Designing a minibinder against a transposase zinc-ribbon protein

The target is a bacterial transposase zinc-ribbon domain-containing protein, or possibly one domain of it.

Target sequence: MGAKAKFSEGWCYETLREARWPNGTICPYCGQGRVTTHTRFTNTPRHRYLCLDCRRTFSDLTGTPFARTNLPLSTWFFCLQLSGQGLRTSELARELRVKWDTLLYMQRRLTLPLNRPGLIRRLREAAQEIQSE

Starting binder sequence: QSHQEVLNDVLESLSIVEGRAGKFDSPKELLMLVIMLLKDLKAMTDNKKAKKVLKKMIKVAKKLRKKASDKPDEKTSKKNLKKLMKIARKAQ

Modelled complex:
């Protein structure tokens, strides 16, 4: 029973949506809440949306550190879970099974939470709580 | 975003790195991350005065990286971070 088995993509995306939009989905471009979910994506882990006010589309990842990467969201959650364990960067990269430069990229993206206060903290808490079972 | 707000963001980011300084495999590795962070922060602002400070910090960070060891050394890593943070604080 590995940590990856506890981090299904579905759970990760639900957790991200709850942390990001506790009061309903907000368009990251115009700030309005009038959005609709594409029906084609409601049965997949990652959802996509259309903003009815500005007519732009976005996904669960748009505007987060996790956007524009081939890394699964579960890998990011595993990184957040392990962040409290005092591992050196080489040990963390080995546990995540990513290359060293990928880990530095991830740490860079996560260190810039200044424009989204609290999101990374809430996701870290959620990831660390599941390990306490 | 004002000059002060940018520099506060810089100091907060460096403080997060400082809290993890002992977990980096070397001062060189830590400075590689710091240079990437400073470049990101510089790109995120249009404030010309703050950009000049960030440009200076990147130059100093690159010089420190050239001298930096590949071996674990938390004390040197923290010393390097404090030098960079001092530049930002003096510019506030």
């Amino acid at each position: 029973m590995g940590a990856k088995a506890k981090f299904s993509e579905g759970w990760c995306y639900e957790t991200l949506r709850e942390a990001r939009w506790p009061n309903g989905t907000i368009c990251p471009y115009c700030g309005q809440g009038r959005v609709t979910t594409h029906t084609r994506f409601t049965n997949t882990p990652r959802h996509r949306y259309l903003c009815l006010d500005c007519r732009r589309t976005f996904s669960d990842l748009t505007g987060t550190p996790f956007a524009r990467t081939n890394l699964p969201l579960s890998t990011w959650f595993f990184c957040l879970q392990l962040s409290g364990q005092g591992l050196r960067t080489s040990e963390l990269a080995r546990e995540l099974r990513v290359k060293w430069d990928t880990l530095l990229y991830m740490q860079r993206r996560l260190t810039l939470p200044l424009n989204r206060p609290g999101l990374i903290r809430r996701l870290r808490e959620a990831a660390q709580e599941i390990q306490s079972e | 975003q004002s000059h002060q707000e940018v520099l506060n963001d810089v100091l907060e980011s460096l403080s997060i790195v400082e809290g993890r300084a002992g977990k980096f495999d070397s001062p060189k590795e830590l400075l590689m991350l710091v240079i990437m962070l400073l470049k990101d922060l510089k790109a995120m602002t249009d404030n010309k005065k703050a950009k000049k400070v960030l440009k200076k910090m990147i130059k100093v960070a690159k010089k420190l990286r050239k001298k930096a060891s590949d071996k674990p050394d938390e004390k040197t890593s923290k010393k390097n971070l404090k030098k960079l943070m001092k530049i930002a604080r003096k510019a506030q």

All structures here, and all verdicts on whether a mutation strengthens, weakens or maintains binding, are computed rather than measured.

Q: What happens when the starting binder takes D9S+D40K, one mutation in each of its first two helices?

A: The pair is predicted to diminish binding sharply. Binder D9 has no steady contact, but D40 forms a salt bridge with target R108 and rests against R108 and L112. The variant cannot be placed reliably. Repulsion between lysine and arginine is a likely cause, though D9S may contribute. The starting design remains the current lead.

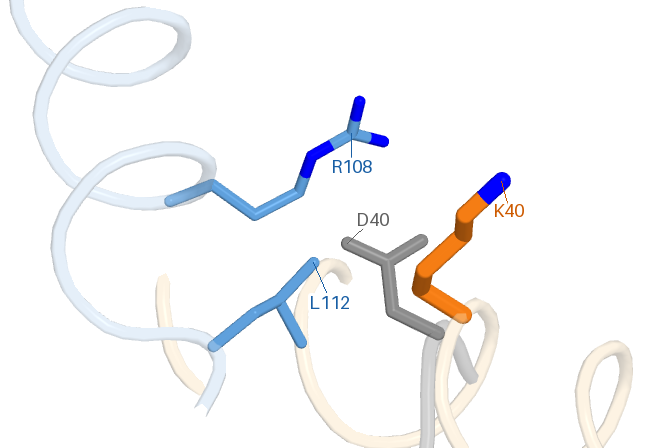
Binder mutation D40K, with the old side chain in gray, the new one in orange, and target R108 and L112 in blue. In every panel, a dashed line is a polar contact in that particular model; the text follows the consensus of the predictions, so the two can differ.

Q: How does the binder fare with D25E+E29D, which lengthens an acid in a loop and shortens one in helix 2?

A: This exchange is predicted to diminish binding, and it is dropped. Binder D25 hydrogen bonds to target T89 and S90, whereas E25 bonds only to S90 and leans on R88. Binder E29 hydrogen bonds to target T89 and W100, whereas D29 merely touches W100. The charges are unchanged, so reach seems to matter at one or both positions.

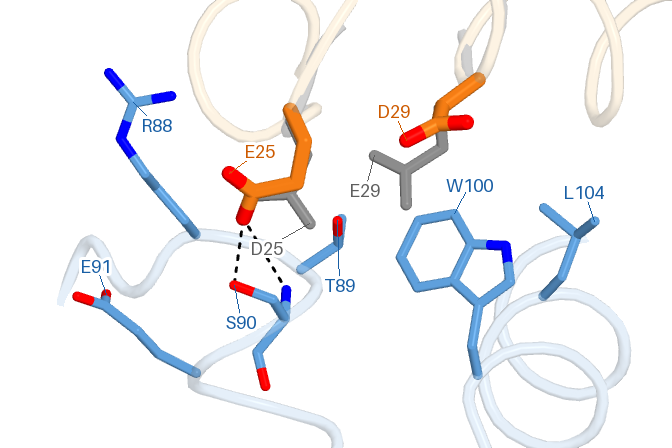
Binder mutations D25E+E29D with target R88, T89, S90, E91, W100 and L104.

Q: What does M44Y, in the binder's helix 2, do?

A: It is predicted to diminish binding, so methionine stays. M44 has no steady partner in the current lead, while Y44 reaches target L114, and binder D25 gains a salt bridge with target R88. These added contacts do not explain the decline.

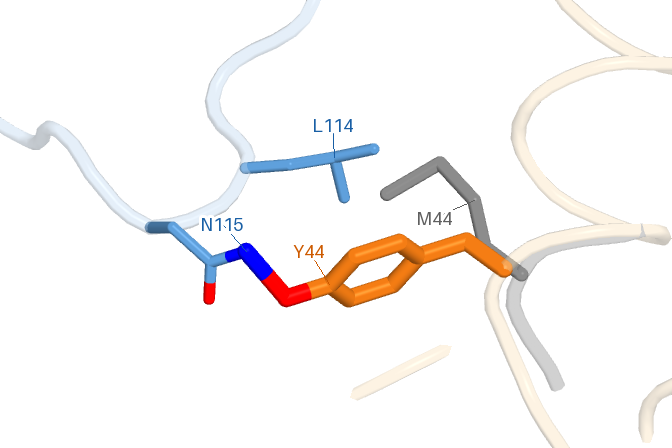
Binder mutation M44Y with target L114 and N115.

Q: What about L33S, also in helix 2?

A: Serine is predicted to greatly diminish binding and is discarded. Binder L33 lies against target Q107 and R108, and with serine there no dependable complex emerges. Both target residues have hydrocarbon stretches beneath their polar tips, which a small polar side chain probably covers poorly.

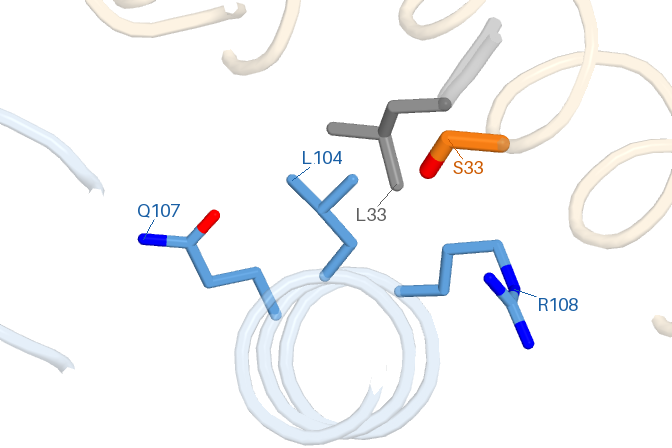
Binder mutation L33S with target L104, Q107 and R108.

Q: Farther along that helix, what is the effect of L41A?

A: The prediction is diminished binding, and the current lead stands. Binder L41 meets target L112, but alanine makes no lasting contact. Binder S13 gains a hydrogen bond to the backbone of target T111, while binder E29 loses touch with target L104. The missing hydrophobic contact between the leucines plausibly outweighs the new bond.

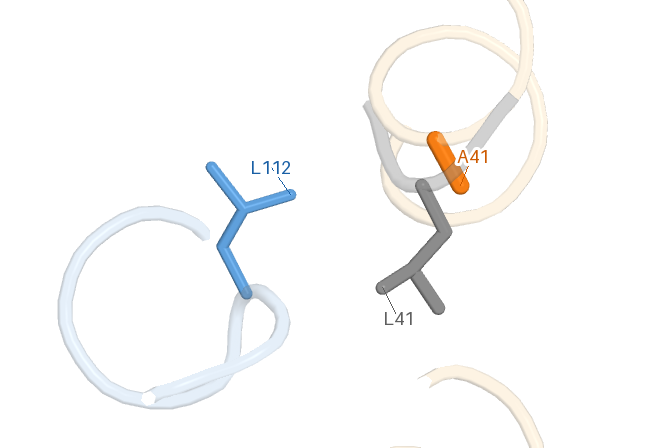
Binder mutation L41A with target L112.

Q: How does I16T, in the binder's helix 1, compare?

A: Binding is predicted to stay about the same, and the mutation is not adopted. Isoleucine and threonine both sit against target T111, which suggests that this contact does not require a fully hydrophobic side chain.

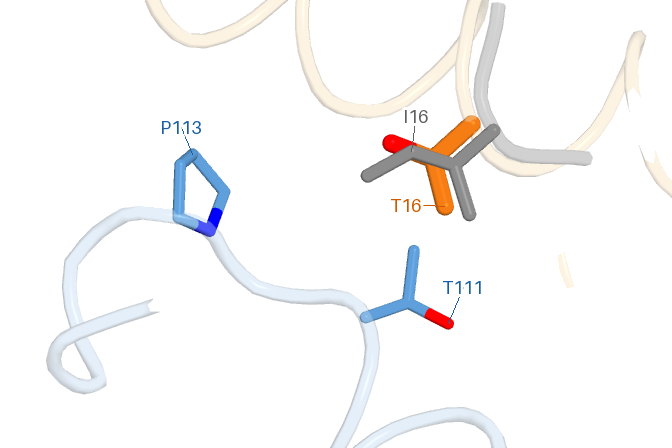
Binder mutation I16T with target T111 and P113.

Q: What comes of P27V+L33K, both in helix 2?

A: Together they are predicted to diminish binding, so the current lead is unchanged. Binder position 27 has no steady contact as either proline or valine. K33 gives up leucine's contacts with target Q107 and R108, and the binder settles differently. A positive charge near that arginine may be responsible, but this round does not separate the mutations.

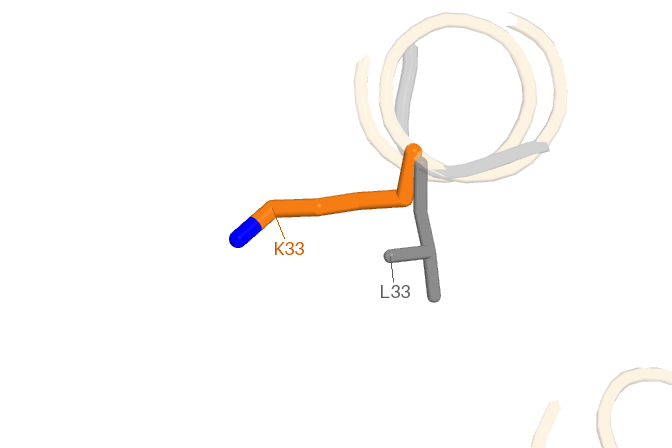
Binder mutation L33K, with the old binder laid onto the new pose and no target residue near enough to draw.

Q: Suppose helix 2 takes M36D instead. What follows?

A: Aspartate is predicted to boost binding, and this variant becomes the current lead. Like methionine, D36 rests against target R108, and binder S13 gains a hydrogen bond to the backbone of target T111. A negative charge probably suits the neighboring arginine, although D36 shows no salt bridge in this round.

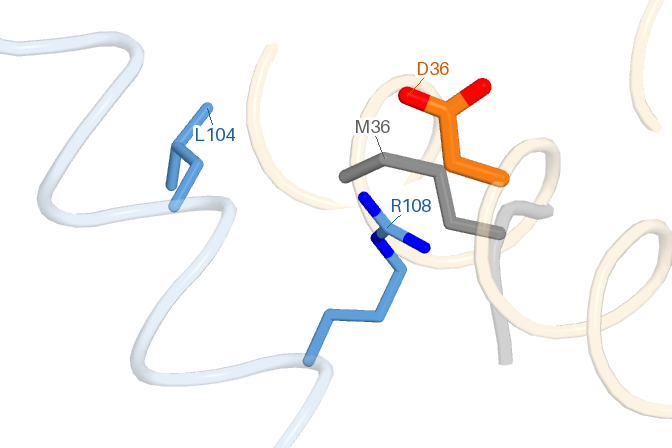
Binder mutation M36D with target L104 and R108.

Q: With D36 in place, what does L33A+D40E do in the same helix?

A: This combination is predicted to diminish binding severely and is set aside. Binder L33 covers target L104, Q107 and R108, while alanine holds none of them, and the binder shifts position. E40 retains the salt bridge with target R108 and the contact with L112, so lost bulk at position 33 is the likelier cause.

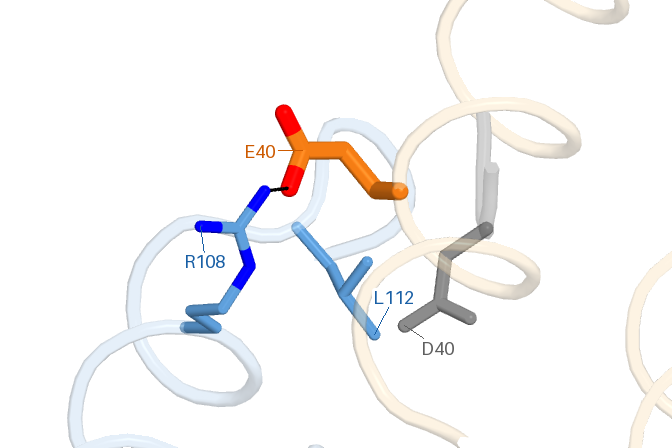
Binder mutation D40E with target R108 and L112.

Q: How does I16Q+L33F, spanning helices 1 and 2, turn out?

A: The pair is predicted to boost binding, and both mutations join M36D in the current lead. Binder Q16 keeps the contact with target T111, and F33 meets target L104, Q107 and R108 as leucine does. Elsewhere, binder M44 reaches target L112, binder D25 loses its hydrogen bonds to target T89 and the S90 backbone, and binder E29 parts from target L104. The broad aromatic ring may cover its patch more fully, but neither mutation can be credited alone.

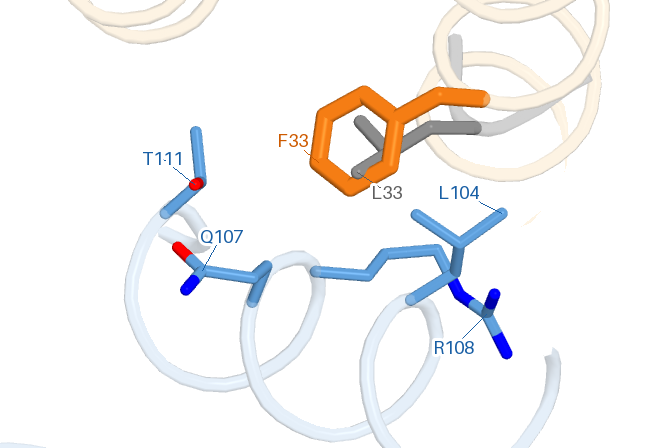
Binder mutation L33F with target L104, Q107, R108 and T111.

Q: What if the loop between those helices takes D25Y?

A: Tyrosine is predicted to diminish binding steeply, so aspartate stays. In the current lead, binder D25 forms a salt bridge with target R88 and a hydrogen bond with S90. The variant has no trustworthy placement. A bulky, uncharged ring probably fits this polar spot poorly.

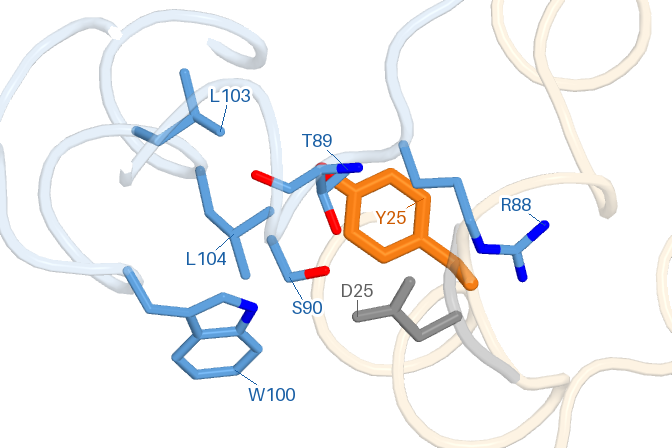
Binder mutation D25Y, laid onto the earlier design's pose, with target R88, T89, S90, W100, L103 and L104.

Q: Back in helix 2, what is the result of F33I+D40G?

A: Greatly diminished binding is predicted, and neither mutation is kept. The pair removes the ring lying on target L104, Q107 and R108 and the acid paired with R108, leaving the bound arrangement uncertain. Glycine also tends to destabilize helices. Any of these effects could contribute.

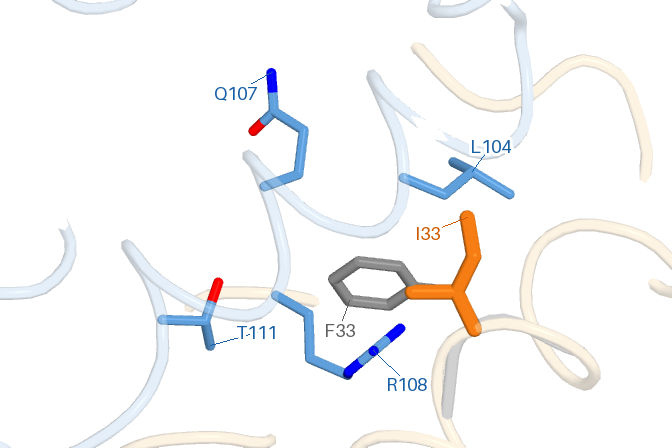
Binder mutation F33I, laid onto the earlier design's pose, with target L104, Q107, R108 and T111.

Q: And D40E by itself?

A: It is predicted to leave binding roughly unchanged, so the current lead keeps D40. Glutamate preserves the salt bridge with target R108 and the contact with L112, and adds a bridge to R109. Binder D25 also regains its hydrogen bond to target T89, yet the extra bonds bring no clear benefit. Either acid seems to serve, which points further toward L33A as the trouble in L33A+D40E.

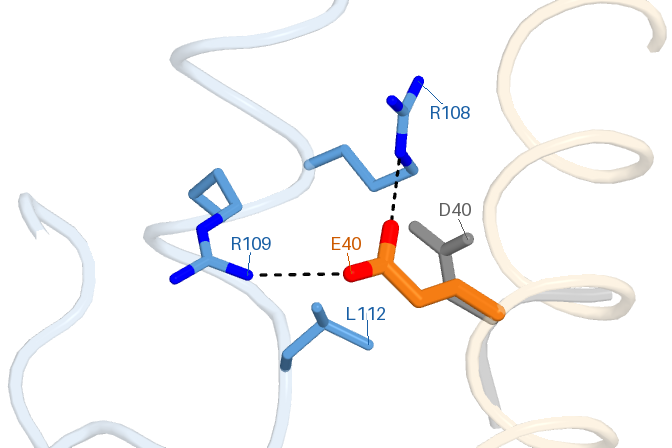
Binder mutation D40E with target R108, R109 and L112.

Q: What does P27V do alone, near the start of helix 2?

A: Valine is predicted to boost binding and enters the current lead. Neither residue has a steady contact with the target, so the effect appears indirect. Nearby, binder D25 trades its salt bridge with target R88 for hydrogen bonds to T89 and the S90 backbone, and nestles against S90. Replacing the rigid proline may let the adjoining loop settle more favorably. The result also implicates L33K in the earlier decline with P27V+L33K.

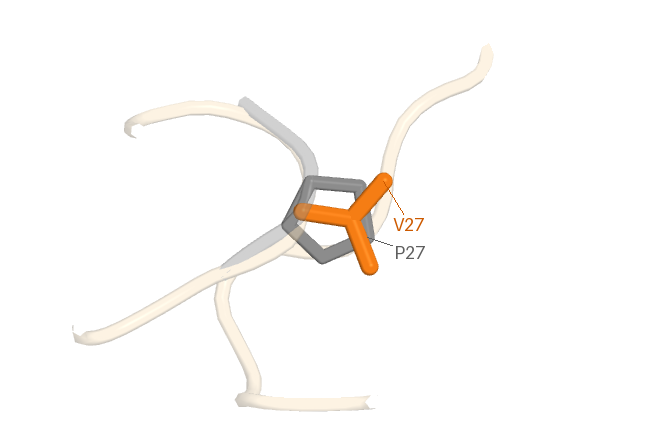
Binder mutation P27V, with no target residue near enough to draw.

Q: How about E29R+P72I, in helix 2 and a later loop of the binder?

A: These mutations are predicted to strongly diminish binding and are dropped. R29 still touches target W100 but lacks glutamate's hydrogen bonds to T89 and W100, and binder F24 loses its backbone hydrogen bond to target R88. I72 contacts that arginine just as proline does. E29R is the likelier cause, since an arginine side chain cannot replace glutamate as a hydrogen bond acceptor, though it is not tested alone.

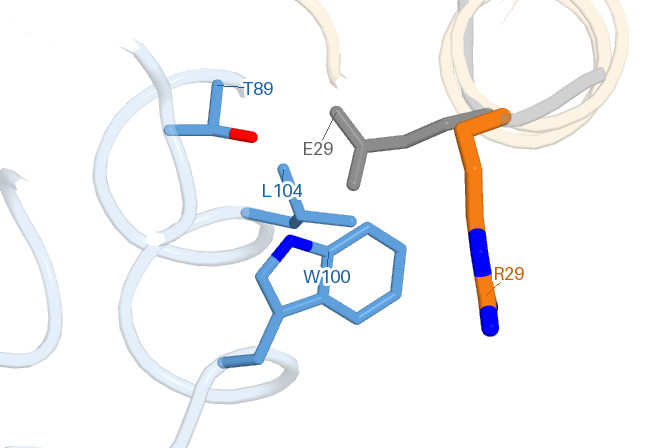
Binder mutation E29R with target T89, W100 and L104.

Q: What happens with L37R, in the middle of helix 2?

A: Arginine is predicted to diminish binding drastically, and the current lead holds. Binder L37 sits among target R108, T111 and L112, and the variant yields no convincing complex. A long, positive side chain would probably disrupt this nonpolar packing and repel the target's arginine.

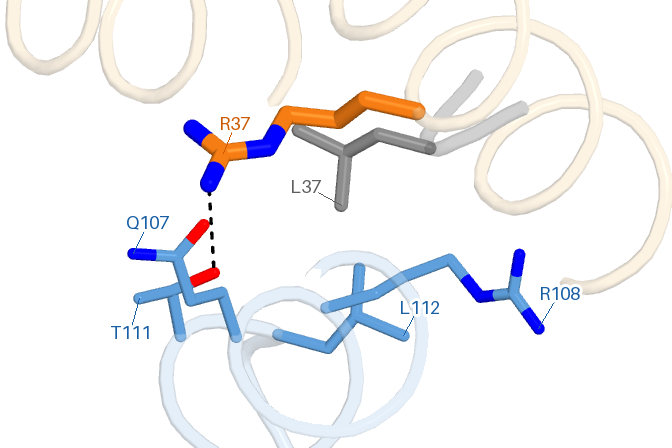
Binder mutation L37R with target Q107, R108, T111 and L112.

The best design overall carries I16Q+P27V+L33F+M36D. Together these mutations are predicted to boost binding greatly over the start, and the interface is modelled with confidence.

Final binder sequence: QSHQEVLNDVLESLSQVEGRAGKFDSVKELLMFVIDLLKDLKAMTDNKKAKKVLKKMIKVAKKLRKKASDKPDEKTSKKNLKKLMKIARKAQ

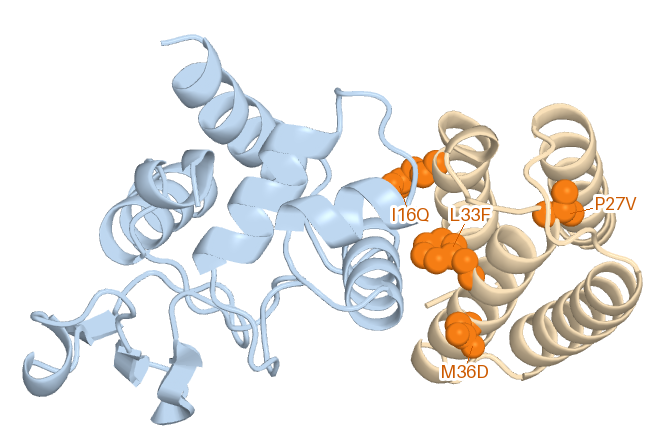
The whole final complex, with the target in pale blue, the binder in pale orange and the side chains that differ from the start as orange spheres.

The predictions favor a binder whose helix 2 lays hydrophobic side chains along the target from L104 to L114. Binder F33 covers target L104, Q107 and R108, binder L37 meets target R108, T111 and L112, and binder L41 and M44 extend the contact over target L112 and P113. Position 33 appears to need nonpolar bulk, with phenylalanine, introduced alongside Q16, faring best. Beside this strip the predictions favor acids: binder D36 and D40 both form salt bridges with target R108 in the final model, and glutamate also serves at 40.

At the polar end of the site, the predictions favor keeping binder D25 and E29 at their original lengths, hydrogen bonded to target T89, S90 and W100, while the backbone of binder residues 22 to 24 holds target R88 and T89. Valine is preferred over proline at binder position 27, and position 16 tolerates polar side chains.

On the binder, the predictions argue against small residues at 33 or 41, tyrosine at 25 or 44, and arginine at 37. Positive charges at 29, 33 and 40 also look unfavorable, although that evidence comes only from paired mutations.